Scientist: The target is eukaryotic translation initiation factor 6.

Target sequence: MSYRIDFEGSSEIGAYMSLTNTYCVIGRSQSNNVLKFLQENVAIPIVETTINSIRSVGSQCRGNRHGLLVPHTITDQEIMHIRNSLPEDVVVRRIEERLNALGNVILCNDHIAIIHGDLDKESEDLIRDVLQVHVYRQNIGQEPLVGTFGALNNQGMLVHPFTSTECQKELSELLEVNVVAGTINGGSQCVGGGVVANDWMCIAGIKTTNVEMAVIEGVFDLTGDQDLEARRRAIVDAIVR

Starting binder sequence: NREAEQFLELADLLEGYEPEDAPRAIELIRRFNLSAARKRRLIRLVEDGEPANYLIQQFYKAAEEQLAEEARQ

A model of the two together, with the target as the first chain:
Amino acid sequence: MSYRIDFEGSSEIGAYMSLTNTYCVIGRSQSNNVLKFLQENVAIPIVETTINSIRSVGSQCRGNRHGLLVPHTITDQEIMHIRNSLPEDVVVRRIEERLNALGNVILCNDHIAIIHGDLDKESEDLIRDVLQVHVYRQNIGQEPLVGTFGALNNQGMLVHPFTSTECQKELSELLEVNVVAGTINGGSQCVGGGVVANDWMCIAGIKTTNVEMAVIEGVFDLTGDQDLEARRRAIVDAIVR
Amino acid sequence: NREAEQFLELADLLEGYEPEDAPRAIELIRRFNLSAARKRRLIRLVEDGEPANYLIQQFYKAAEEQLAEEARQ
């Protein structure tokens, strides 16, 4: 399932939300159109919040099915609201990191994280423990803001268009996923700001072209076949022949 | 055909999949004719508790890829 939306006129939807397989965190909005869209199309818990009274929650937090990391600037009311809204088994932790735009400096799936090289060792250890992932200090090409210039699920990774083929190969081996270079929002290099994806859906900014959407659906493996019985029969026929 | 029977056994298990089926699913994945990389990926999805509908889709994708690769040989 793939969708294109705006957040109060912005196509940088990755700055305003974080999407996992088990929950979604979204910035508070005045119009409720995005929240209603999510409630109609997403069966997992949706948390509408701010972090430090700022709505760009996607750039400020990063998580996976096991946990959610939030910056130390989060208020007690905000972190309690998030904890009360998320599944009980999702660990929500404050991280004492000066690079506090966590969504820009951490990129993860449920198995592996890559992080900005300047995160301190305590932050690295907390990321490993809370998200239950292997952690590597890795740029995307020459870009250290891995959450801004990459998007990742358990099946694939989209990286900015100037990522060398050698870097794409390194990332593919490291993360054990397919890696594709591309754009979002009609040519933007900030792919992490323009798309959020989990293993069964993606949401892209409204300016994203049909060609860009096709790349996204392919890399994140979102072209689920509604005719599973036909696929089942075709596979059996191919084996028997 | 043994390979077709193995395919259908795993497909049938995943159709009615519940979390208690994970050890059996992993056993059937290990036995099925797939590359080691495809087996490892599927087993990881099972261990992560992915939904039944997603597991079936990824199993069928792996089988389709395996068959296409074998046809080139």

Colleague: All structures and outcomes here come from computational prediction, so real binding may differ.

Scientist: The first design is L8I. What does that do?

Colleague: The binder's L8, in helix 1, rests against target V236. With the edit, the modelled interaction is essentially unchanged. Isoleucine reaches the same valine, so either of these similarly sized hydrophobic residues seems to fit. The starting binder remains the current lead.

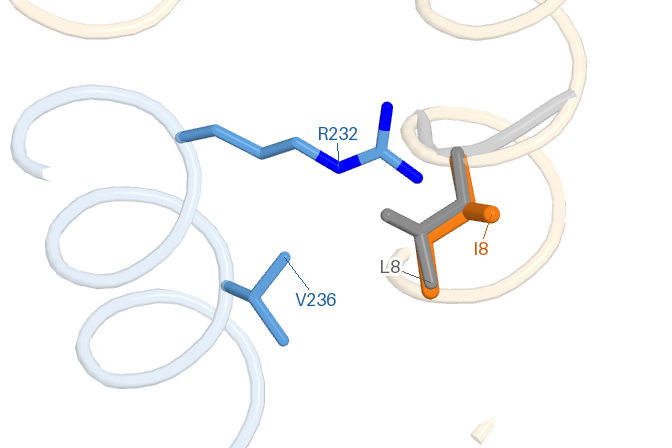
L8I near target R232 and V236, with the old side chain gray, the new one orange and target residues blue. Dashes in these pictures mark polar contacts in a single prediction; a bond that most other predictions lack is treated as absent in the text.

Scientist: What about Q58M+Y60H, in helix 4?

Colleague: Binder Q58 hydrogen-bonds to target D221, while Y60 lies against target L228, R231, R232 and I235. The pair is predicted to weaken binding greatly. No reliable pose emerges, so the new contacts are unknown. Methionine cannot replace that hydrogen bond and histidine offers less hydrophobic surface, but either could be responsible.

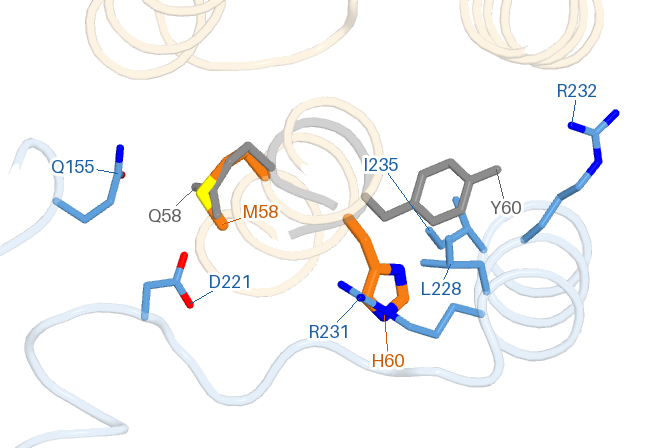
Q58M+Y60H overlaid on the earlier pose, with target D221, L228, R231, R232 and I235.

Scientist: And K61R, in the same helix?

Colleague: Binder K61 touches target D221 and forms a salt bridge with it. Predicted binding stays about level. Arginine keeps both contacts, suggesting that either long, positive side chain serves.

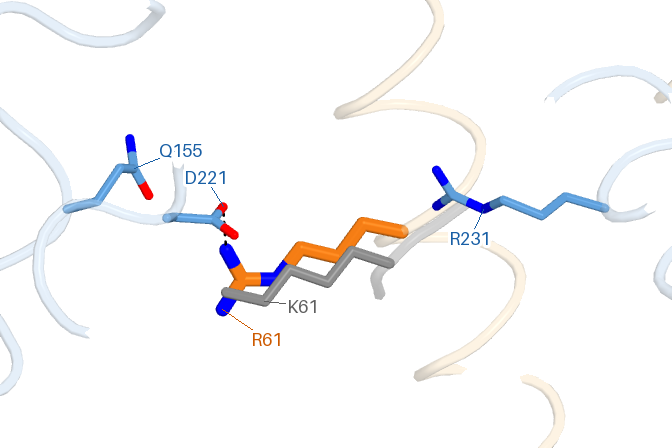
K61R with target Q155, D221 and R231.

Scientist: What happens with N1M+E64S?

Colleague: N1, at the binder's tip, touches target V240. E64, in helix 4, pairs with target R231 and leans on I235. Together the edits are predicted to destabilize the complex, and the binder's placement becomes uncertain. Serine is short and uncharged, so losing the salt bridge is a plausible cause, though N1M may contribute.

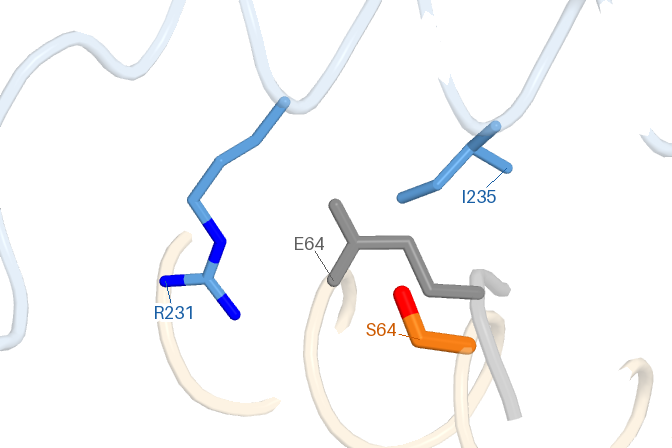
E64S with target R231 and I235.

Scientist: How does F7Y+Y54G fare?

Colleague: Binder F7, in helix 1, covers target R232, I235, V236 and I239. Y54, in helix 4, hydrogen-bonds to target Q155 and contacts D199. The modelled interaction gets weaker, with no dependable pose. A hydroxyl may sit poorly on F7's largely hydrophobic patch, while glycine removes a ring and can loosen a helix. Their effects cannot be separated.

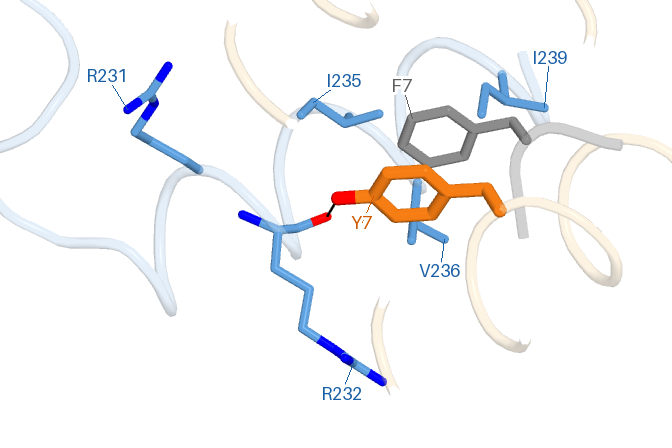
F7Y with target R232, I235, V236 and I239.

Scientist: What about R41F+I56F?

Colleague: Binder R41, in helix 3, only grazes target Q155, and I56, in helix 4, just brushes target L228. This design is predicted to weaken binding. Its pose is uncertain, and the sparse original contacts explain little. The bulky rings might disturb the interface or the binder's own packing.

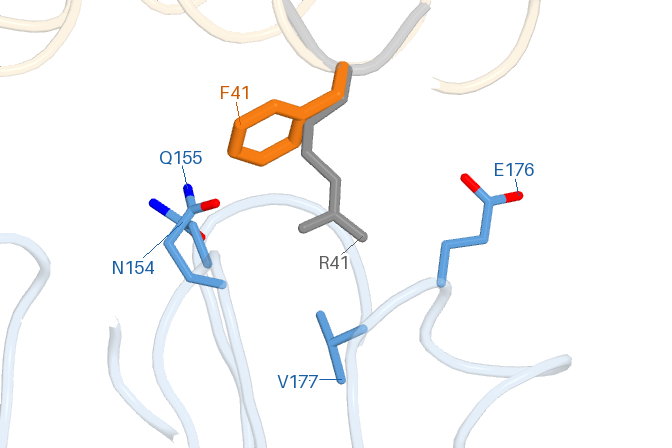
R41F overlaid on the earlier pose, with target N154, Q155, E176 and V177.

Scientist: And R41Q+R44I, both in helix 3?

Colleague: Besides R41's light touch on target Q155, binder R44 contacts target H111 and forms a salt bridge with E176. The modelled interaction hardly changes. Neither new residue holds a steady contact, while binder P51 and N53 now meet target I44 and W200, respectively. The arginines appear dispensable, or the new packing compensates.

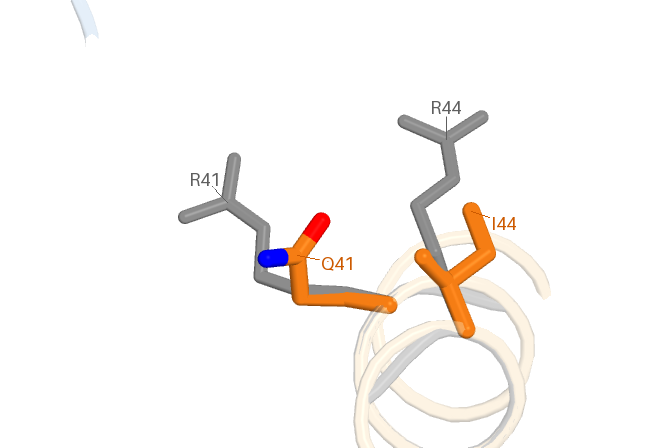
R41Q+R44I with the old binder overlaid on the new pose and no target residue close enough to show.

Scientist: What does D48E do?

Colleague: Binder D48, in helix 3, makes a backbone hydrogen bond with target R65 and another hydrogen bond with H111, but sits near the like-charged D110. Predicted stability is much the same. Glutamate keeps the R65 bond, packs against H111 instead of bonding to it, and avoids D110, perhaps an even trade.

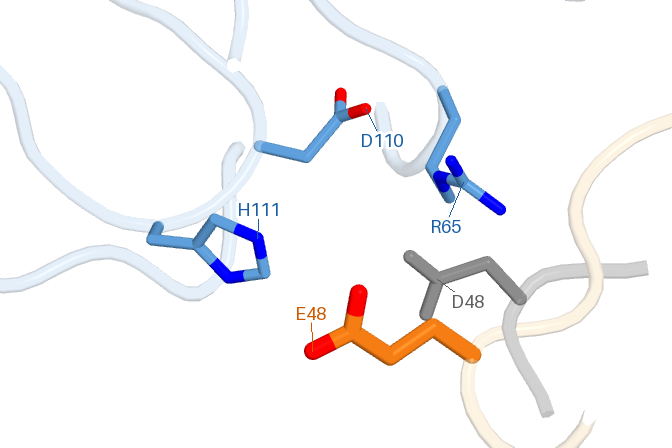
D48E with target R65, D110 and H111.

Scientist: How about L8Y+A63V?

Colleague: Binder L8 meets target V236, and A63, in helix 4, sits against target I235. The combination is predicted to destabilize the complex. There is no trustworthy pose to inspect. Both edits add bulk against the same target helix, so crowding is possible at either site, and valine also suits helices less than alanine does.

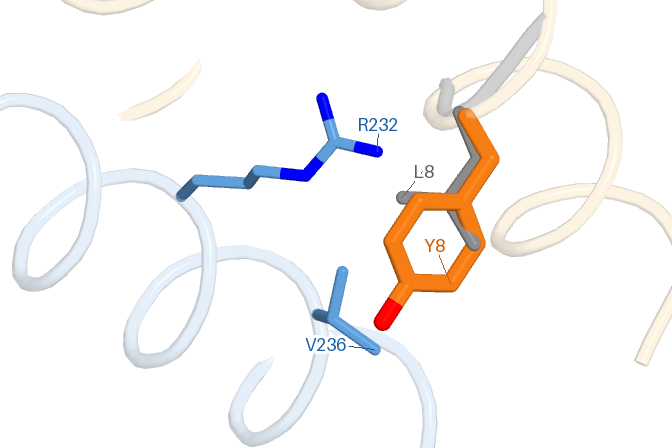
L8Y overlaid on the earlier pose, with target R232 and V236.

Scientist: What comes of E50Y+Q57N?

Colleague: E50, in a binder loop, hydrogen-bonds to target N21 and pairs with R65, but lies near the acidic D110 and D199. Binder Q57, in helix 4, skims target G224, L228 and R231. Predicted binding shows no real change. Tyrosine hydrogen-bonds to target N21 and D199 and touches W200, while asparagine bonds to R231. The salt bridges from binder E50 and R44 disappear, possibly cancelling those gains.

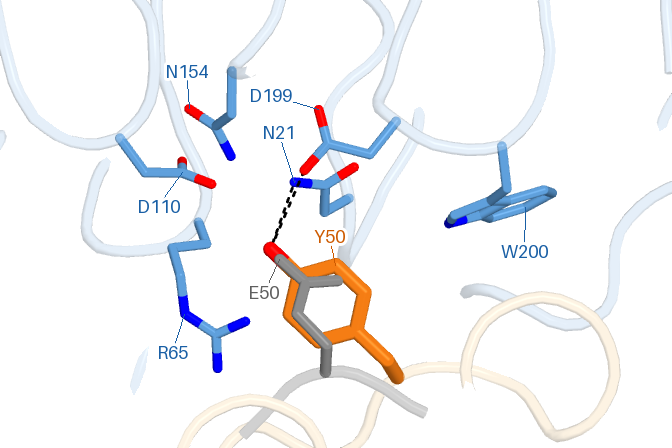
E50Y with target N21, R65, D110, D199 and W200.

Scientist: And E64H?

Colleague: This replaces the binder glutamate that pairs with target R231 and rests on I235. The modelled interaction gets weaker. Histidine scarcely reaches I235 and makes no salt bridge, and the links from binder R44 to target E176 and binder Q58 to target D221 also go. Alongside the E64S design, this suggests that R231 favors a negative partner.

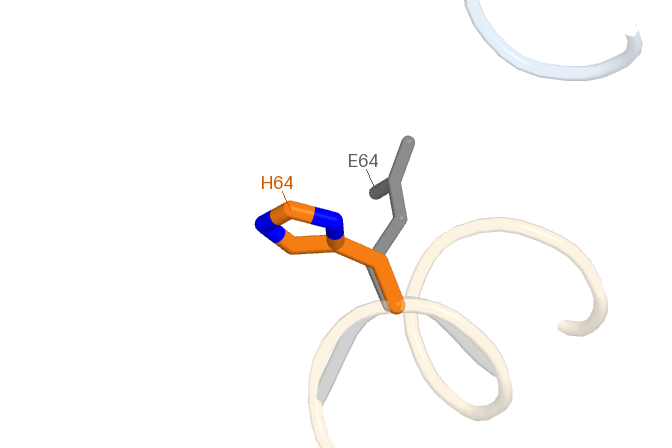
E64H with the old binder overlaid on the new pose and no target residue close enough to show.

Scientist: What about E50A?

Colleague: Again, binder E50 bonds to target N21 and R65 while lying close to D110 and D199. Alanine is predicted to strengthen binding greatly, and this design becomes the current lead. A50 nestles against target W200, and binder D48 takes over the N21 hydrogen bond and R65 salt bridge, although binder R44 loses its hold on target H111 and E176. Relief of charge repulsion probably helps. The tyrosine design also removed that charge without a gain, so small size may matter too, letting D48 settle in.

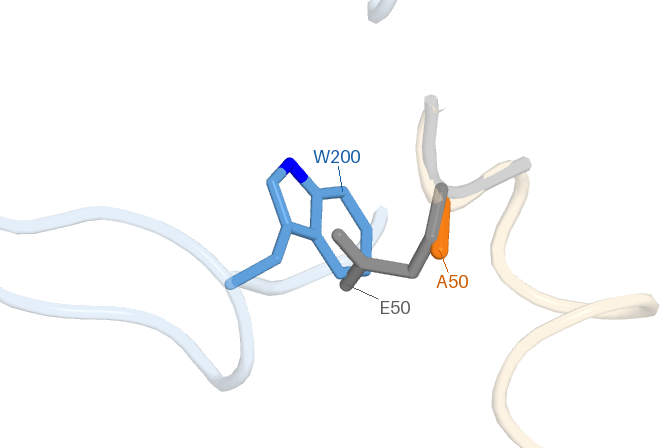
E50A near target W200, with the old binder overlaid on the new pose.

Scientist: With E50A carried forward, what does K61I do?

Colleague: In the current lead, binder K61 still forms its salt bridge with target D221. The edit is predicted to destabilize the complex severely. Isoleucine makes only glancing contact with target R231, and binder D48 comes away from target W200. Since arginine was tolerated earlier, the positive charge is likely what counts.

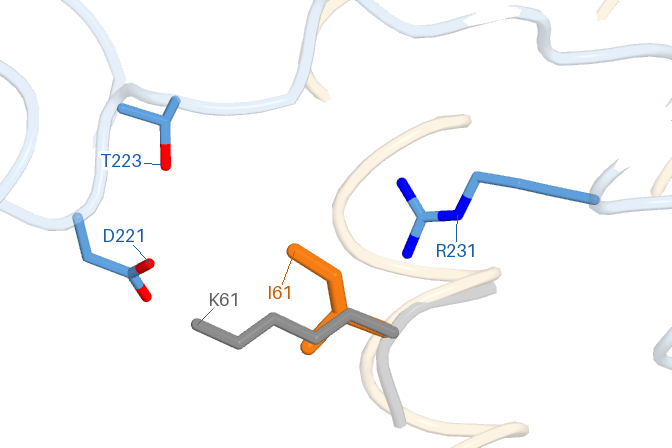
K61I with target D221, T223 and R231.

Scientist: And N1H+Q57S, on the current lead?

Colleague: Binder N1 touches target V240, and Q57 now rests on target G224. The modelled interaction gets stronger, making this the current lead. H1 keeps the V240 contact, S57 hydrogen-bonds to target R231 in two ways, one involving backbone, and binder P51 gains contact with target M1. A short polar residue may suit R231, but asparagine also bonded there without a net gain, and neither edit here appears alone.

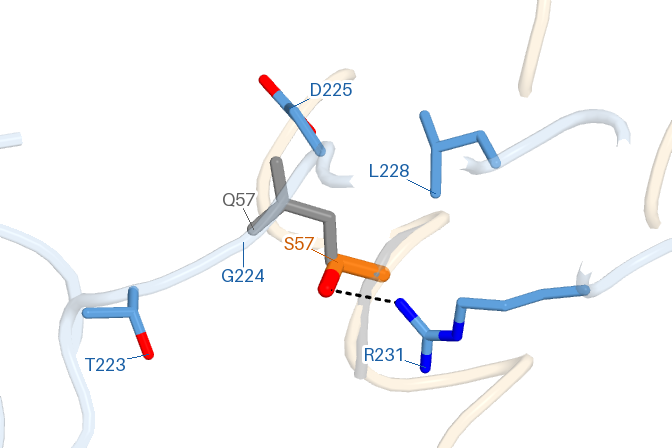
Q57S with target G224, L228 and R231.

Scientist: What happens when E3K+Y60S is added?

Colleague: Binder E3, in helix 1, leans on target I239, and Y60 spans target L228, R231, R232 and I235. Predicted binding becomes far weaker. K3 finds no lasting contact, and S60 keeps only R231, with a hydrogen bond. Binder H1 also leaves target V240, and F7 loses R232 and V236. Both designs that shrink Y60 fare badly, which points to its broad ring, though each includes a second edit.

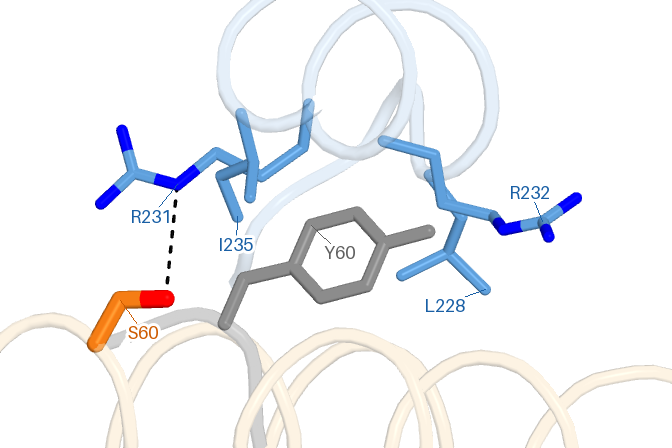
Y60S with target L228, R231, R232 and I235.

Scientist: Which design is best overall?

Colleague: The one carrying N1H+E50A+Q57S. Its modelled interaction is much stronger than the starting binder's, and its interface is confidently predicted.

Final binder sequence: HREAEQFLELADLLEGYEPEDAPRAIELIRRFNLSAARKRRLIRLVEDGAPANYLISQFYKAAEEQLAEEARQ

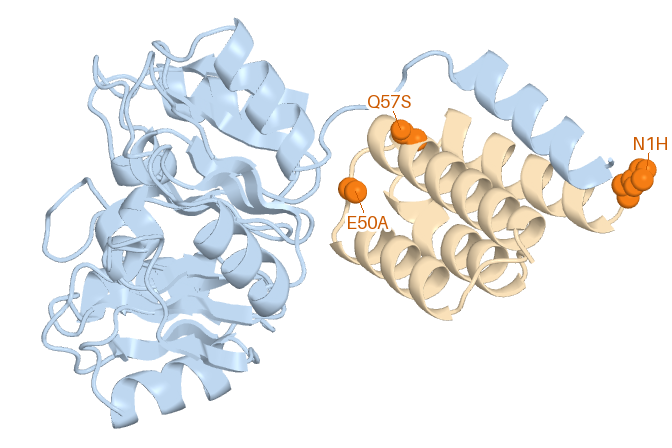
The final complex, with the target pale blue, the binder pale orange and the side chains at positions 1, 50 and 57 as orange spheres.

Scientist: So what does this target want from a binder?

Colleague: The predictions favor hydrophobic cover for the target's helical stretch from L228 to V240. The binder supplies it with aromatic F7 and Y60, leucine or isoleucine at 8, small A63, and L67. Beside that patch, they favor a positive residue at binder position 61 for target D221 and a negative one at 64 for target R231. S57 with H1 is favored as a pair.

Around target W200, they favor a small, uncharged residue at binder position 50, with D48 serving target N21 and R65, and Y54 lying against target D199 and W200.

The clearest things to avoid are glutamate at binder position 50, near the target's acidic residues, and loss of the charges at 61 or 64. Paired edits also argue, less firmly, against shrinking Y60 or Y54, or adding bulk at 8, 41, 56 or 63.